A binder for this site has to satisfy two kinds of chemistry side by side: exposed hydrophobic side chains, which favor burial, and a cluster of aspartates, which are costly to strip of water without a polar partner. The target was a polymerase nucleotidyl transferase domain-containing protein from Cyanobacteriota, and the binder was a nanobody. Every structure and binding outcome described here was predicted by computation rather than measured.

Target sequence: MTRQLQRETVLIKVRSARTTLEAMGVRSLHLFGSVARNQATQSSDVDFVVEFSHPVGFFQLLQVQHYLEDLLERPVDVGTLAALKAHLRQPVLEDMICVF

Starting nanobody: EVQLLESGGGLVQPGGSLRLSCAASGFTIGDYFMSWVRQAPGKGPEWVSAISDEGDNTDYADSVKGRFTISRDNSKNTLYLQMNSLRAEDTAVYYCAKGDPVFPTREEYRGQGTLVTVSS

Co-folded model of the target and the binder:
Amino acid sequence: MTRQLQRETVLIKVRSARTTLEAMGVRSLHLFGSVARNQATQSSDVDFVVEFSHPVGFFQLLQVQHYLEDLLERPVDVGTLAALKAHLRQPVLEDMICVF
Amino acid sequence: EVQLLESGGGLVQPGGSLRLSCAASGFTIGDYFMSWVRQAPGKGPEWVSAISDEGDNTDYADSVKGRFTISRDNSKNTLYLQMNSLRAEDTAVYYCAKGDPVFPTREEYRGQGTLVTVSS
């Protein structure tokens, strides 16, 4: 029984939704930030870096965010590596945990 | 200091048009995803449109596709929303929003808003 947000709980839930996420165009998903470091608090957002199988617009990214928020019952932030400025890329890459 | 100042709202009849402007200062709009968000009376906020940092990608909520056009003029540091074929359900306060550098769907800053009222 898990009553607080743990990295393993997030991984299990999101992996169970892989088929749905792939139907939304998600090719890969990585966990980032305080949850990935197992340092999340009750108020922490869950941060993901998403790769899509083809170019998508802002509202598809928002759709993925909302789906994950419903699944995890917490605020979620999503971004892509393609949108990151070069100086932000390396720190993000170093922190990521592969979900799928 | 970052500032976003929306203008161009007003009262318009159904079928009419308005052009909203958002003057930005304290940052260069061309470096960020920029968006328009609206909030109708008694409802939560709704993203309307977004434009990528390079301006090469635009996207729209289904409810406004074909009627609204987002654009920007980087030389004036200004974001625009051209609203055509306005309907009563477009009545809302419209906000210009600056996206977070890492997470474009997380707004970092928004302006005070400009009221659009579509009514006979």

Numbering runs sequentially along each chain and follows no antibody scheme. In the starting model, binder W47, A50, D59 and A61 gathered around target F58 and F59, while binder D53 paired with target K85. CDR3 lay against the target's strands and neighboring helix, with its R106 reaching target D45, D47 and D77. Each variant was built on and compared with the incumbent, the best design up to that point.

## Variant 1: positions 33 and 104

With F33->M in CDR1 and P104->Y in CDR3, predicted binding was far weaker. Binder F33 had only grazed target F58 and A83, and P104 lay loosely against target F58, L61, V78 and G79. The variant could not be placed reliably on the target, and such light contacts do not explain why.

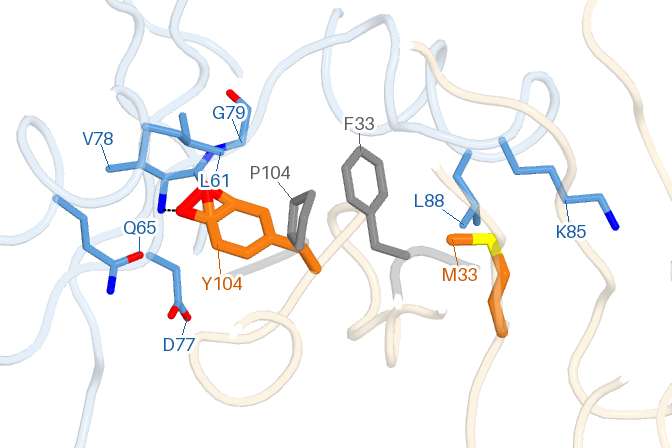
P104->Y and F33->M, with old side chains in gray, new ones in orange, and target residues including L61, V78 and G79 in blue. Throughout, dashed lines are the polar contacts of just the one model drawn; the discussion ignores those that don't recur across predictions.

## Variant 2: positions 102 and 103

The CDR3 pair V102->W and F103->I was predicted to be deleterious. The tryptophan met target H87 and R89 in place of L84. Binder F103 had spanned target F32, D47, D77, V78 and G79, whereas isoleucine kept only D77. Binder R106 also stopped packing against target D77, and new contacts from binder P104 to target F58 and L61 apparently did not compensate.

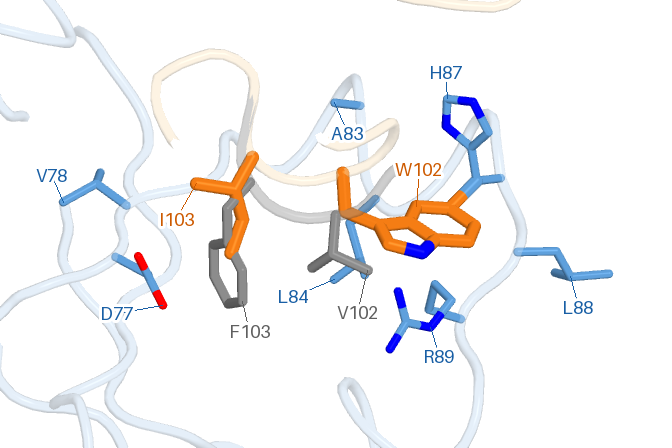
V102->W and F103->I beside target D77, L84, H87 and R89.

## Variant 3: positions 101 and 103

Combining P101->L with F103->R sent computed binding sharply down, leaving no dependable model of the complex. Binder P101 had merely brushed target L84 and L88. Arginine might seem suited to target D47 and D77, but it replaced an aromatic ring that also rested on target F32 and V78. Either that exchange or the loss of proline's rigidity could have been responsible.

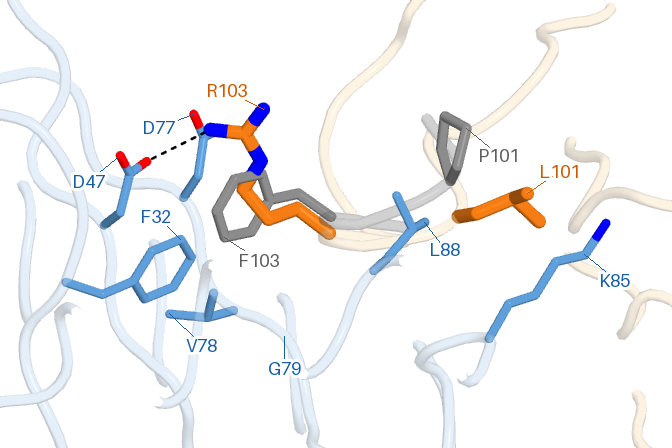
F103->R and P101->L with target F32, D47, D77 and L88.

## Variant 4: positions 99 and 103

With G99->L and F103->L, predicted binding was far stronger, and both substitutions entered the incumbent. Glycine had made no lasting contact, but L99 reached from CDR3 to target F58, plausibly burying more of that ring. L103 retained target F32, D47, D77 and V78 while releasing G79.

The rest of the loop adjusted: binder V102 picked up target F32, and binder P104 settled against target G79. Binder T105 gained packing with target V78 but lost its contact with target F58 and its hydrogen bond to target Q65. The improvement cannot be assigned to either leucine alone.

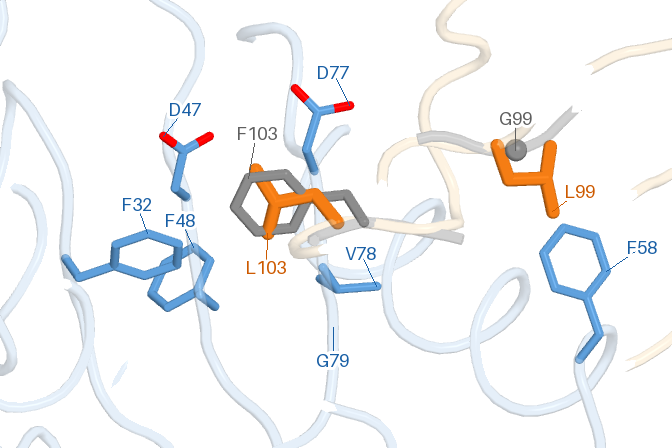
F103->L and G99->L among target F32, D47, F58, D77 and V78.

## Variant 5: positions 33 and 103

Together, F33->E and L103->A were predicted to be strongly deleterious, and no clear binding mode emerged. Alanine was probably too short to cover target F32, D47, D77 and V78 as leucine had. Glutamate also put a charge where binder F33 had skimmed the nonpolar target A83.

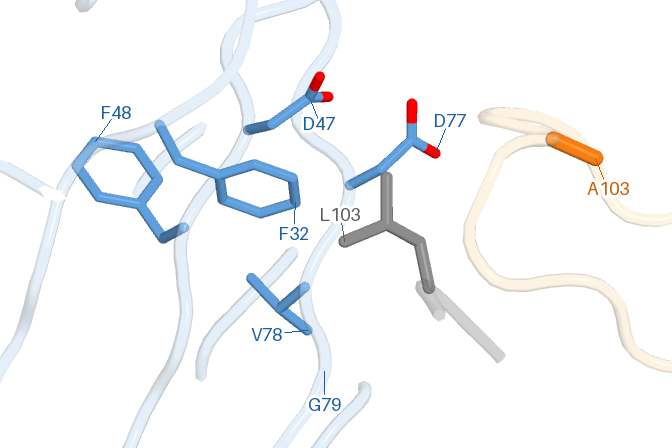
L103->A laid onto the incumbent's pose, near target F32, D47, D77 and V78.

## Variant 6: positions 53 and 105

Computed binding went down steeply with D53->E in CDR2 and T105->N in CDR3. Binder D53 had formed a salt bridge with target K85, while T105 had nestled against target L61, L62 and V78 and hydrogen-bonded to the V78 backbone. Both replacements kept their polar character, so altered reach or shape may have mattered, although the variant's placement was too uncertain to tell.

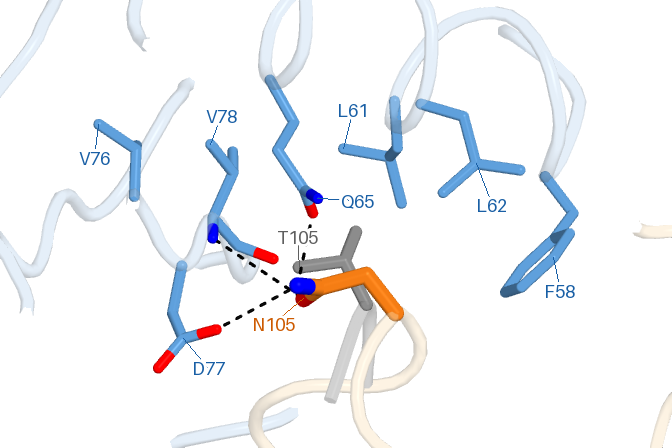
T105->N alongside target L61, L62, Q65 and V78.

## Variant 7: position 105

On its own, T105->V made predicted binding far weaker, with no reliable docked arrangement. Valine is nearly the same shape as threonine but carries a methyl in place of the hydroxyl. It could in principle still touch target L61 and L62, which points to the hydrogen bond with the target V78 backbone as the important loss.

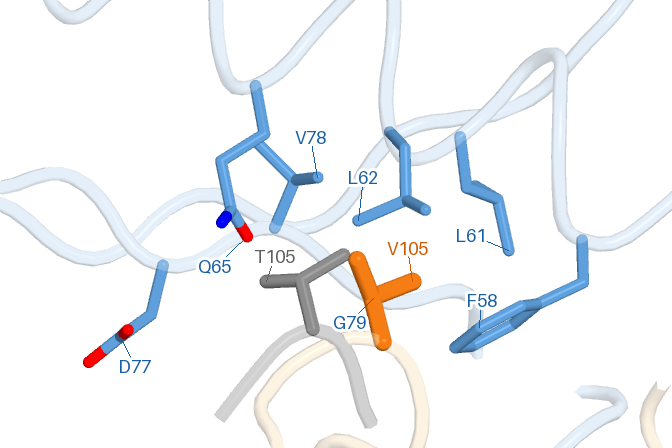
T105->V with target L61, L62, D77 and V78.

## Variant 8: position 103

The single substitution L103->D was predicted to be highly deleterious. Leucine had lain against target F32 and V78, as well as the acidic D47 and D77. No trustworthy complex was obtained, but aspartate would be expected both to give up hydrophobic packing and to repel those carboxylates.

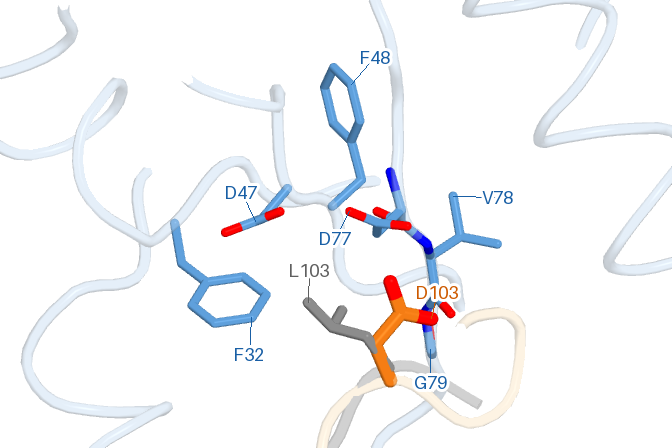
L103->D overlaid on the incumbent's pose, beside target F32, D47 and D77.

## Variant 9: positions 103 and 105

Introducing L103->H and T105->K drove computed binding far down and left the binding mode unresolved. The pair removed both the leucine that met target F32 and the hydroxyl that bonded to the target V78 backbone. Any attraction between lysine and the nearby target aspartates was evidently insufficient.

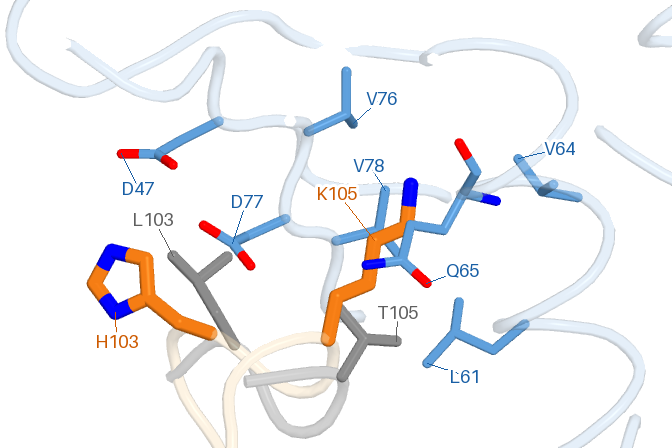
T105->K and L103->H placed on the incumbent's pose, with target D47, Q65, D77 and V78.

## Variant 10: positions 50 and 103

For A50->W in CDR2 with L103->V, predicted binding was much weaker. Tryptophan touched target F58 as alanine had, but binder L99 lost that ring, perhaps through crowding. The shorter valine kept target D77 and let go of F32, D47 and V78. Binder T105 regained its hydrogen bond to target Q65 while losing its packing against target V78.

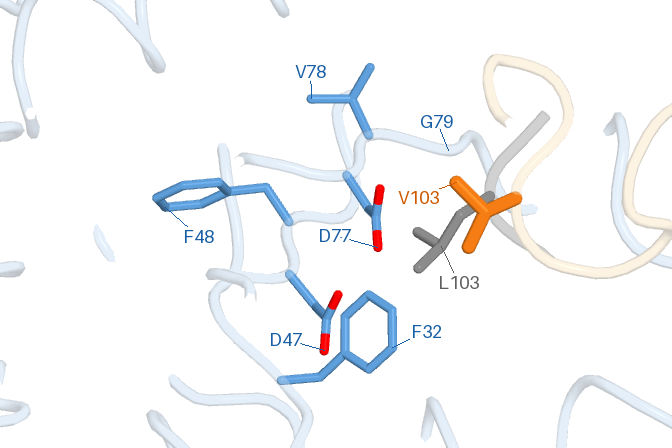
L103->V near target F32, D47, D77 and V78.

## Variant 11: position 29

I29->V in CDR1 was predicted to be neutral and was not carried forward. Neither side chain made a persistent contact with the target, so trimming a carbon here presumably left the interface undisturbed.

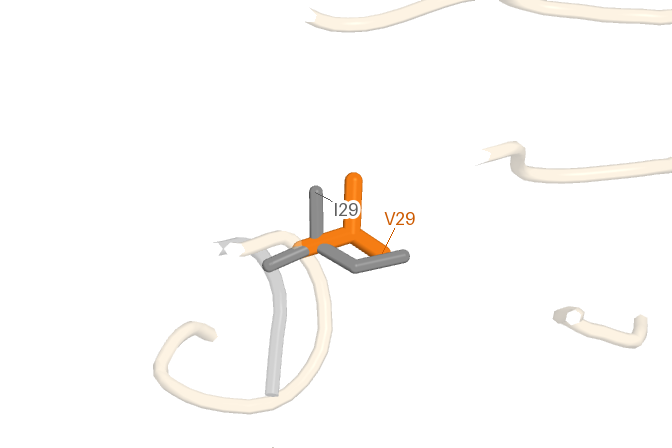
I29->V, with no target residue near enough to be drawn.

## Variant 12: position 31

With D31->E, also in CDR1, computed binding stayed about level, and the incumbent was retained. Both acids made only glancing contact with target K85. The charge was preserved, and the added length brought no firmer interaction.

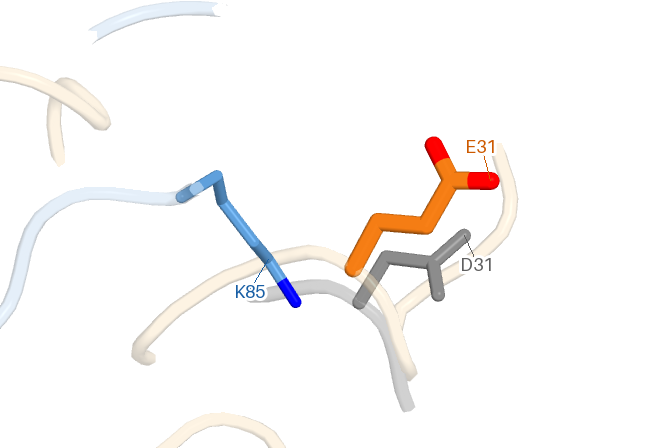
D31->E next to target K85.

## Variant 13: positions 50 and 53

Predicted binding was weaker after A50->I and D53->E. Isoleucine kept the contact with target F58, but binder L99 lost it, as had happened with tryptophan at position 50. This suggests that bulk there competes with L99 for the ring. Binder E53 leaned on target K85 without forming the salt bridge, and a new hydrogen bond from the binder D31 backbone to that lysine did not appear to make up the difference.

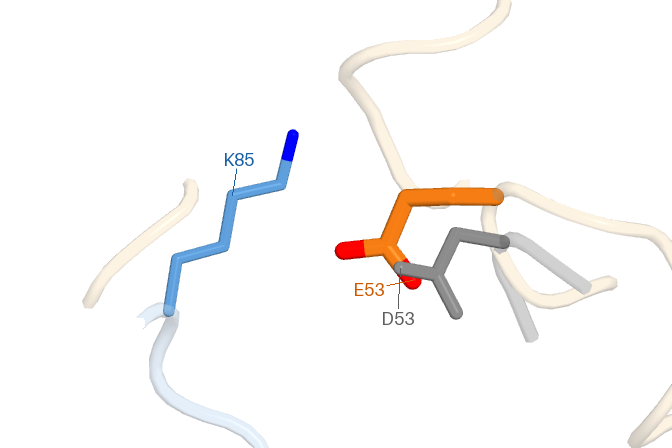
D53->E beside target K85.

## Variant 14: positions 53 and 103

The combination of D53->W and L103->K was predicted to be severely deleterious. Tryptophan traded the salt bridge for packing along target A83, L84 and K85. Lysine touched target F32, D47 and D77 and formed an ion pair with D47, but lost V78. Binder D31 now paired with target K85, and binder T105 hydrogen-bonded to target Q65. These seemingly favorable contacts do not account for so large a drop, though the cost of partly burying a lysine may have contributed.

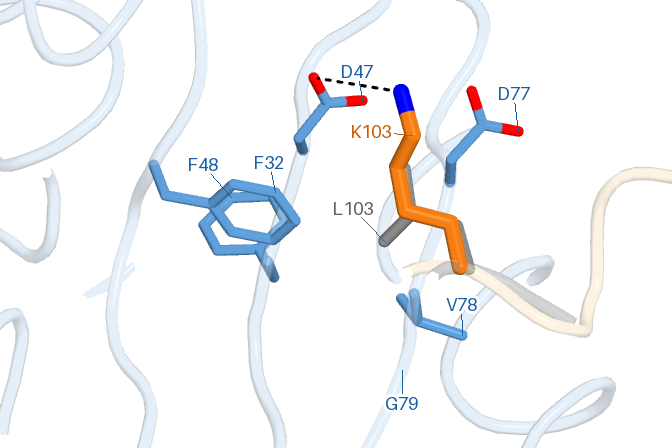
L103->K among target F32, D47, D77 and V78.

## Variant 15: positions 99 and 103

Under L99->V and L103->I, computed binding went down heavily, and the nanobody had no well-defined position. Binder L99 had reached target F58, and L103 the patch around target F32 and V78. Both replacements are hydrophobic but branch next to the backbone, suggesting that reach or shape mattered at one or both positions.

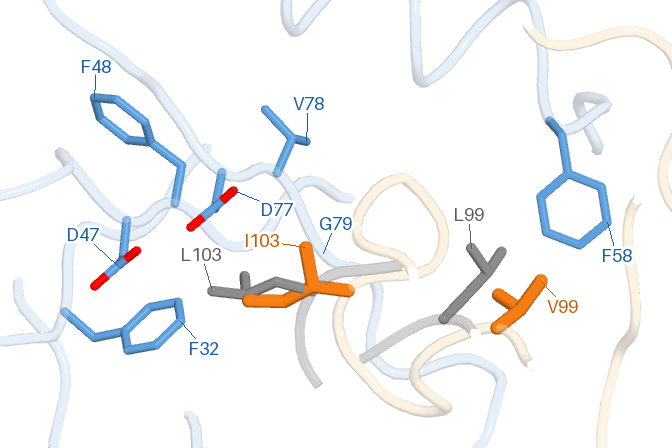
L103->I and L99->V with target F32, D47, F58 and V78.

## Variant 16: position 104

P104->L alone was predicted to be beneficial and joined the incumbent. Proline had rested on target G79, whereas leucine packed against target L61 and A83. The backbones of binder L104 and T105 also gained hydrogen bonds to the backbone of target V78. Proline lacks an amide hydrogen and restricts the chain, so replacing it probably let CDR3 pair with the target strand while adding hydrophobic contact.

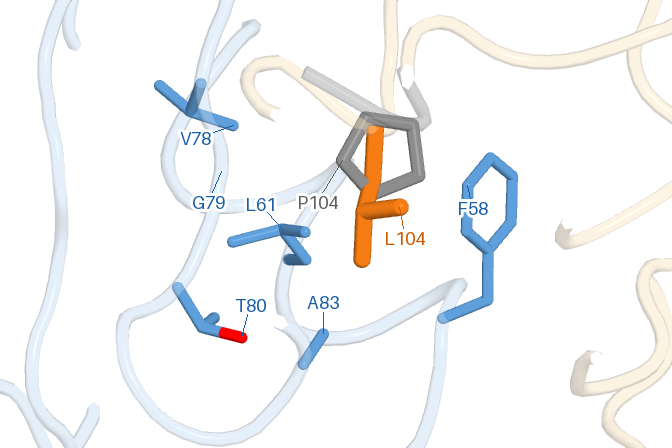
P104->L alongside target L61, V78, G79 and A83.

## Variant 17: positions 104 and 105

Computed binding went down with L104->M and T105->N. Methionine reproduced leucine's contacts, which casts more suspicion on asparagine. Binder N105 hydrogen-bonded to target D77 and the backbones of target V76 and V78, but lost threonine's packing with target L61 and L62, its bond to Q65 and its main-chain pairing with V78. Next door, binder R106 lost its salt bridges to target D45 and D47.

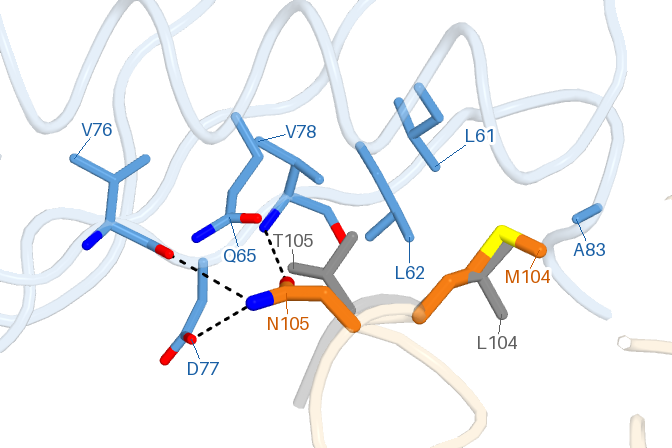
T105->N and L104->M with target L61, L62, D77, V78 and A83.

## Variant 18: positions 31 and 106

D31->T together with R106->Y left predicted binding far weaker, without a credible bound structure. Binder D31 had been at the fringe of target K85, whereas R106 had formed salt bridges with target D45, D47 and D77. Removing the positive charge from that acidic cluster is the likelier cause, though it was not tested separately.

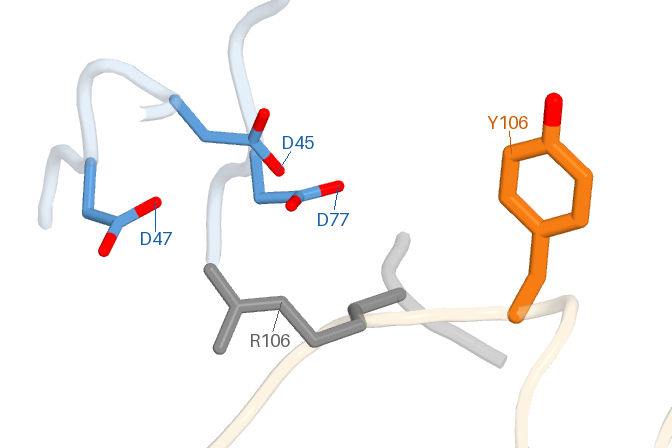
R106->Y superimposed on the incumbent's pose, with target D45, D47 and D77.

## Variant 19: position 105

T105->L was predicted to be strongly deleterious. Leucine preserved the packing against target L61, L62, Q65 and V78, but the hydrogen bonds to target Q65, D77 and V78 all disappeared. As with valine earlier, a nonpolar side chain seemed unable to stand in for threonine's hydroxyl.

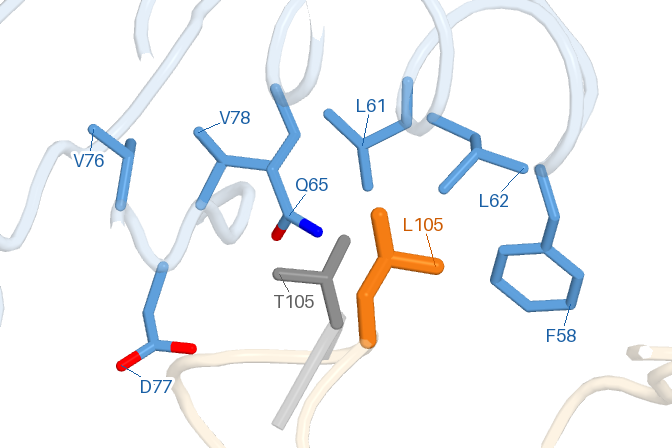
T105->L among target L61, L62, Q65, D77 and V78.

## The resulting design

The best design overall carried G99->L, F103->L and P104->L, all in CDR3. Its predicted binding was far stronger than that of the starting nanobody, and its interface was modelled with confidence.

Final nanobody: EVQLLESGGGLVQPGGSLRLSCAASGFTIGDYFMSWVRQAPGKGPEWVSAISDEGDNTDYADSVKGRFTISRDNSKNTLYLQMNSLRAEDTAVYYCAKLDPVLLTREEYRGQGTLVTVSS

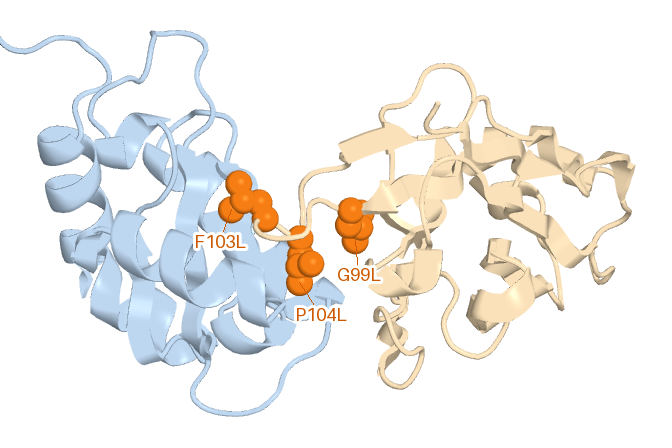
The whole final complex, with the target in pale blue, the binder in pale orange and the side chains that differ from the start as orange spheres.

## What the predictions favor

The predictions favor a CDR3 that pairs with the target backbone at V78 and supplies the neighboring surfaces with matching side chains. At binder position 104, that means leucine, with a free backbone amide and the reach to touch target L61 and A83. At 105 it means threonine, which combines compact packing with hydrogen bonding; every variant that replaced it fared worse. At 106, the models support arginine facing target D45, D47 and D77.

Leucines at binder 99 and 103 are favored as a pair, the first covering target F58 and the second lying across target D47, D77 and V78. Despite those acidic neighbors, no variant with a basic residue at 103 improved computed binding. Small, acidic and beta-branched residues there also look best avoided, although only aspartate was tested alone.

Outside CDR3, the models favor a small residue at binder 50 and an aspartate at 53 to pair with target K85, both on the evidence of combined substitutions. Binder W47, D59 and A61 covered the patch around target F58 and F59 but were never varied, while conservative changes at binder 29 and 31 made little difference. Overall, the predictions favor adding hydrophobic contact where it leaves the strand hydrogen bonds and existing salt bridges intact, and avoiding bulk that displaces them.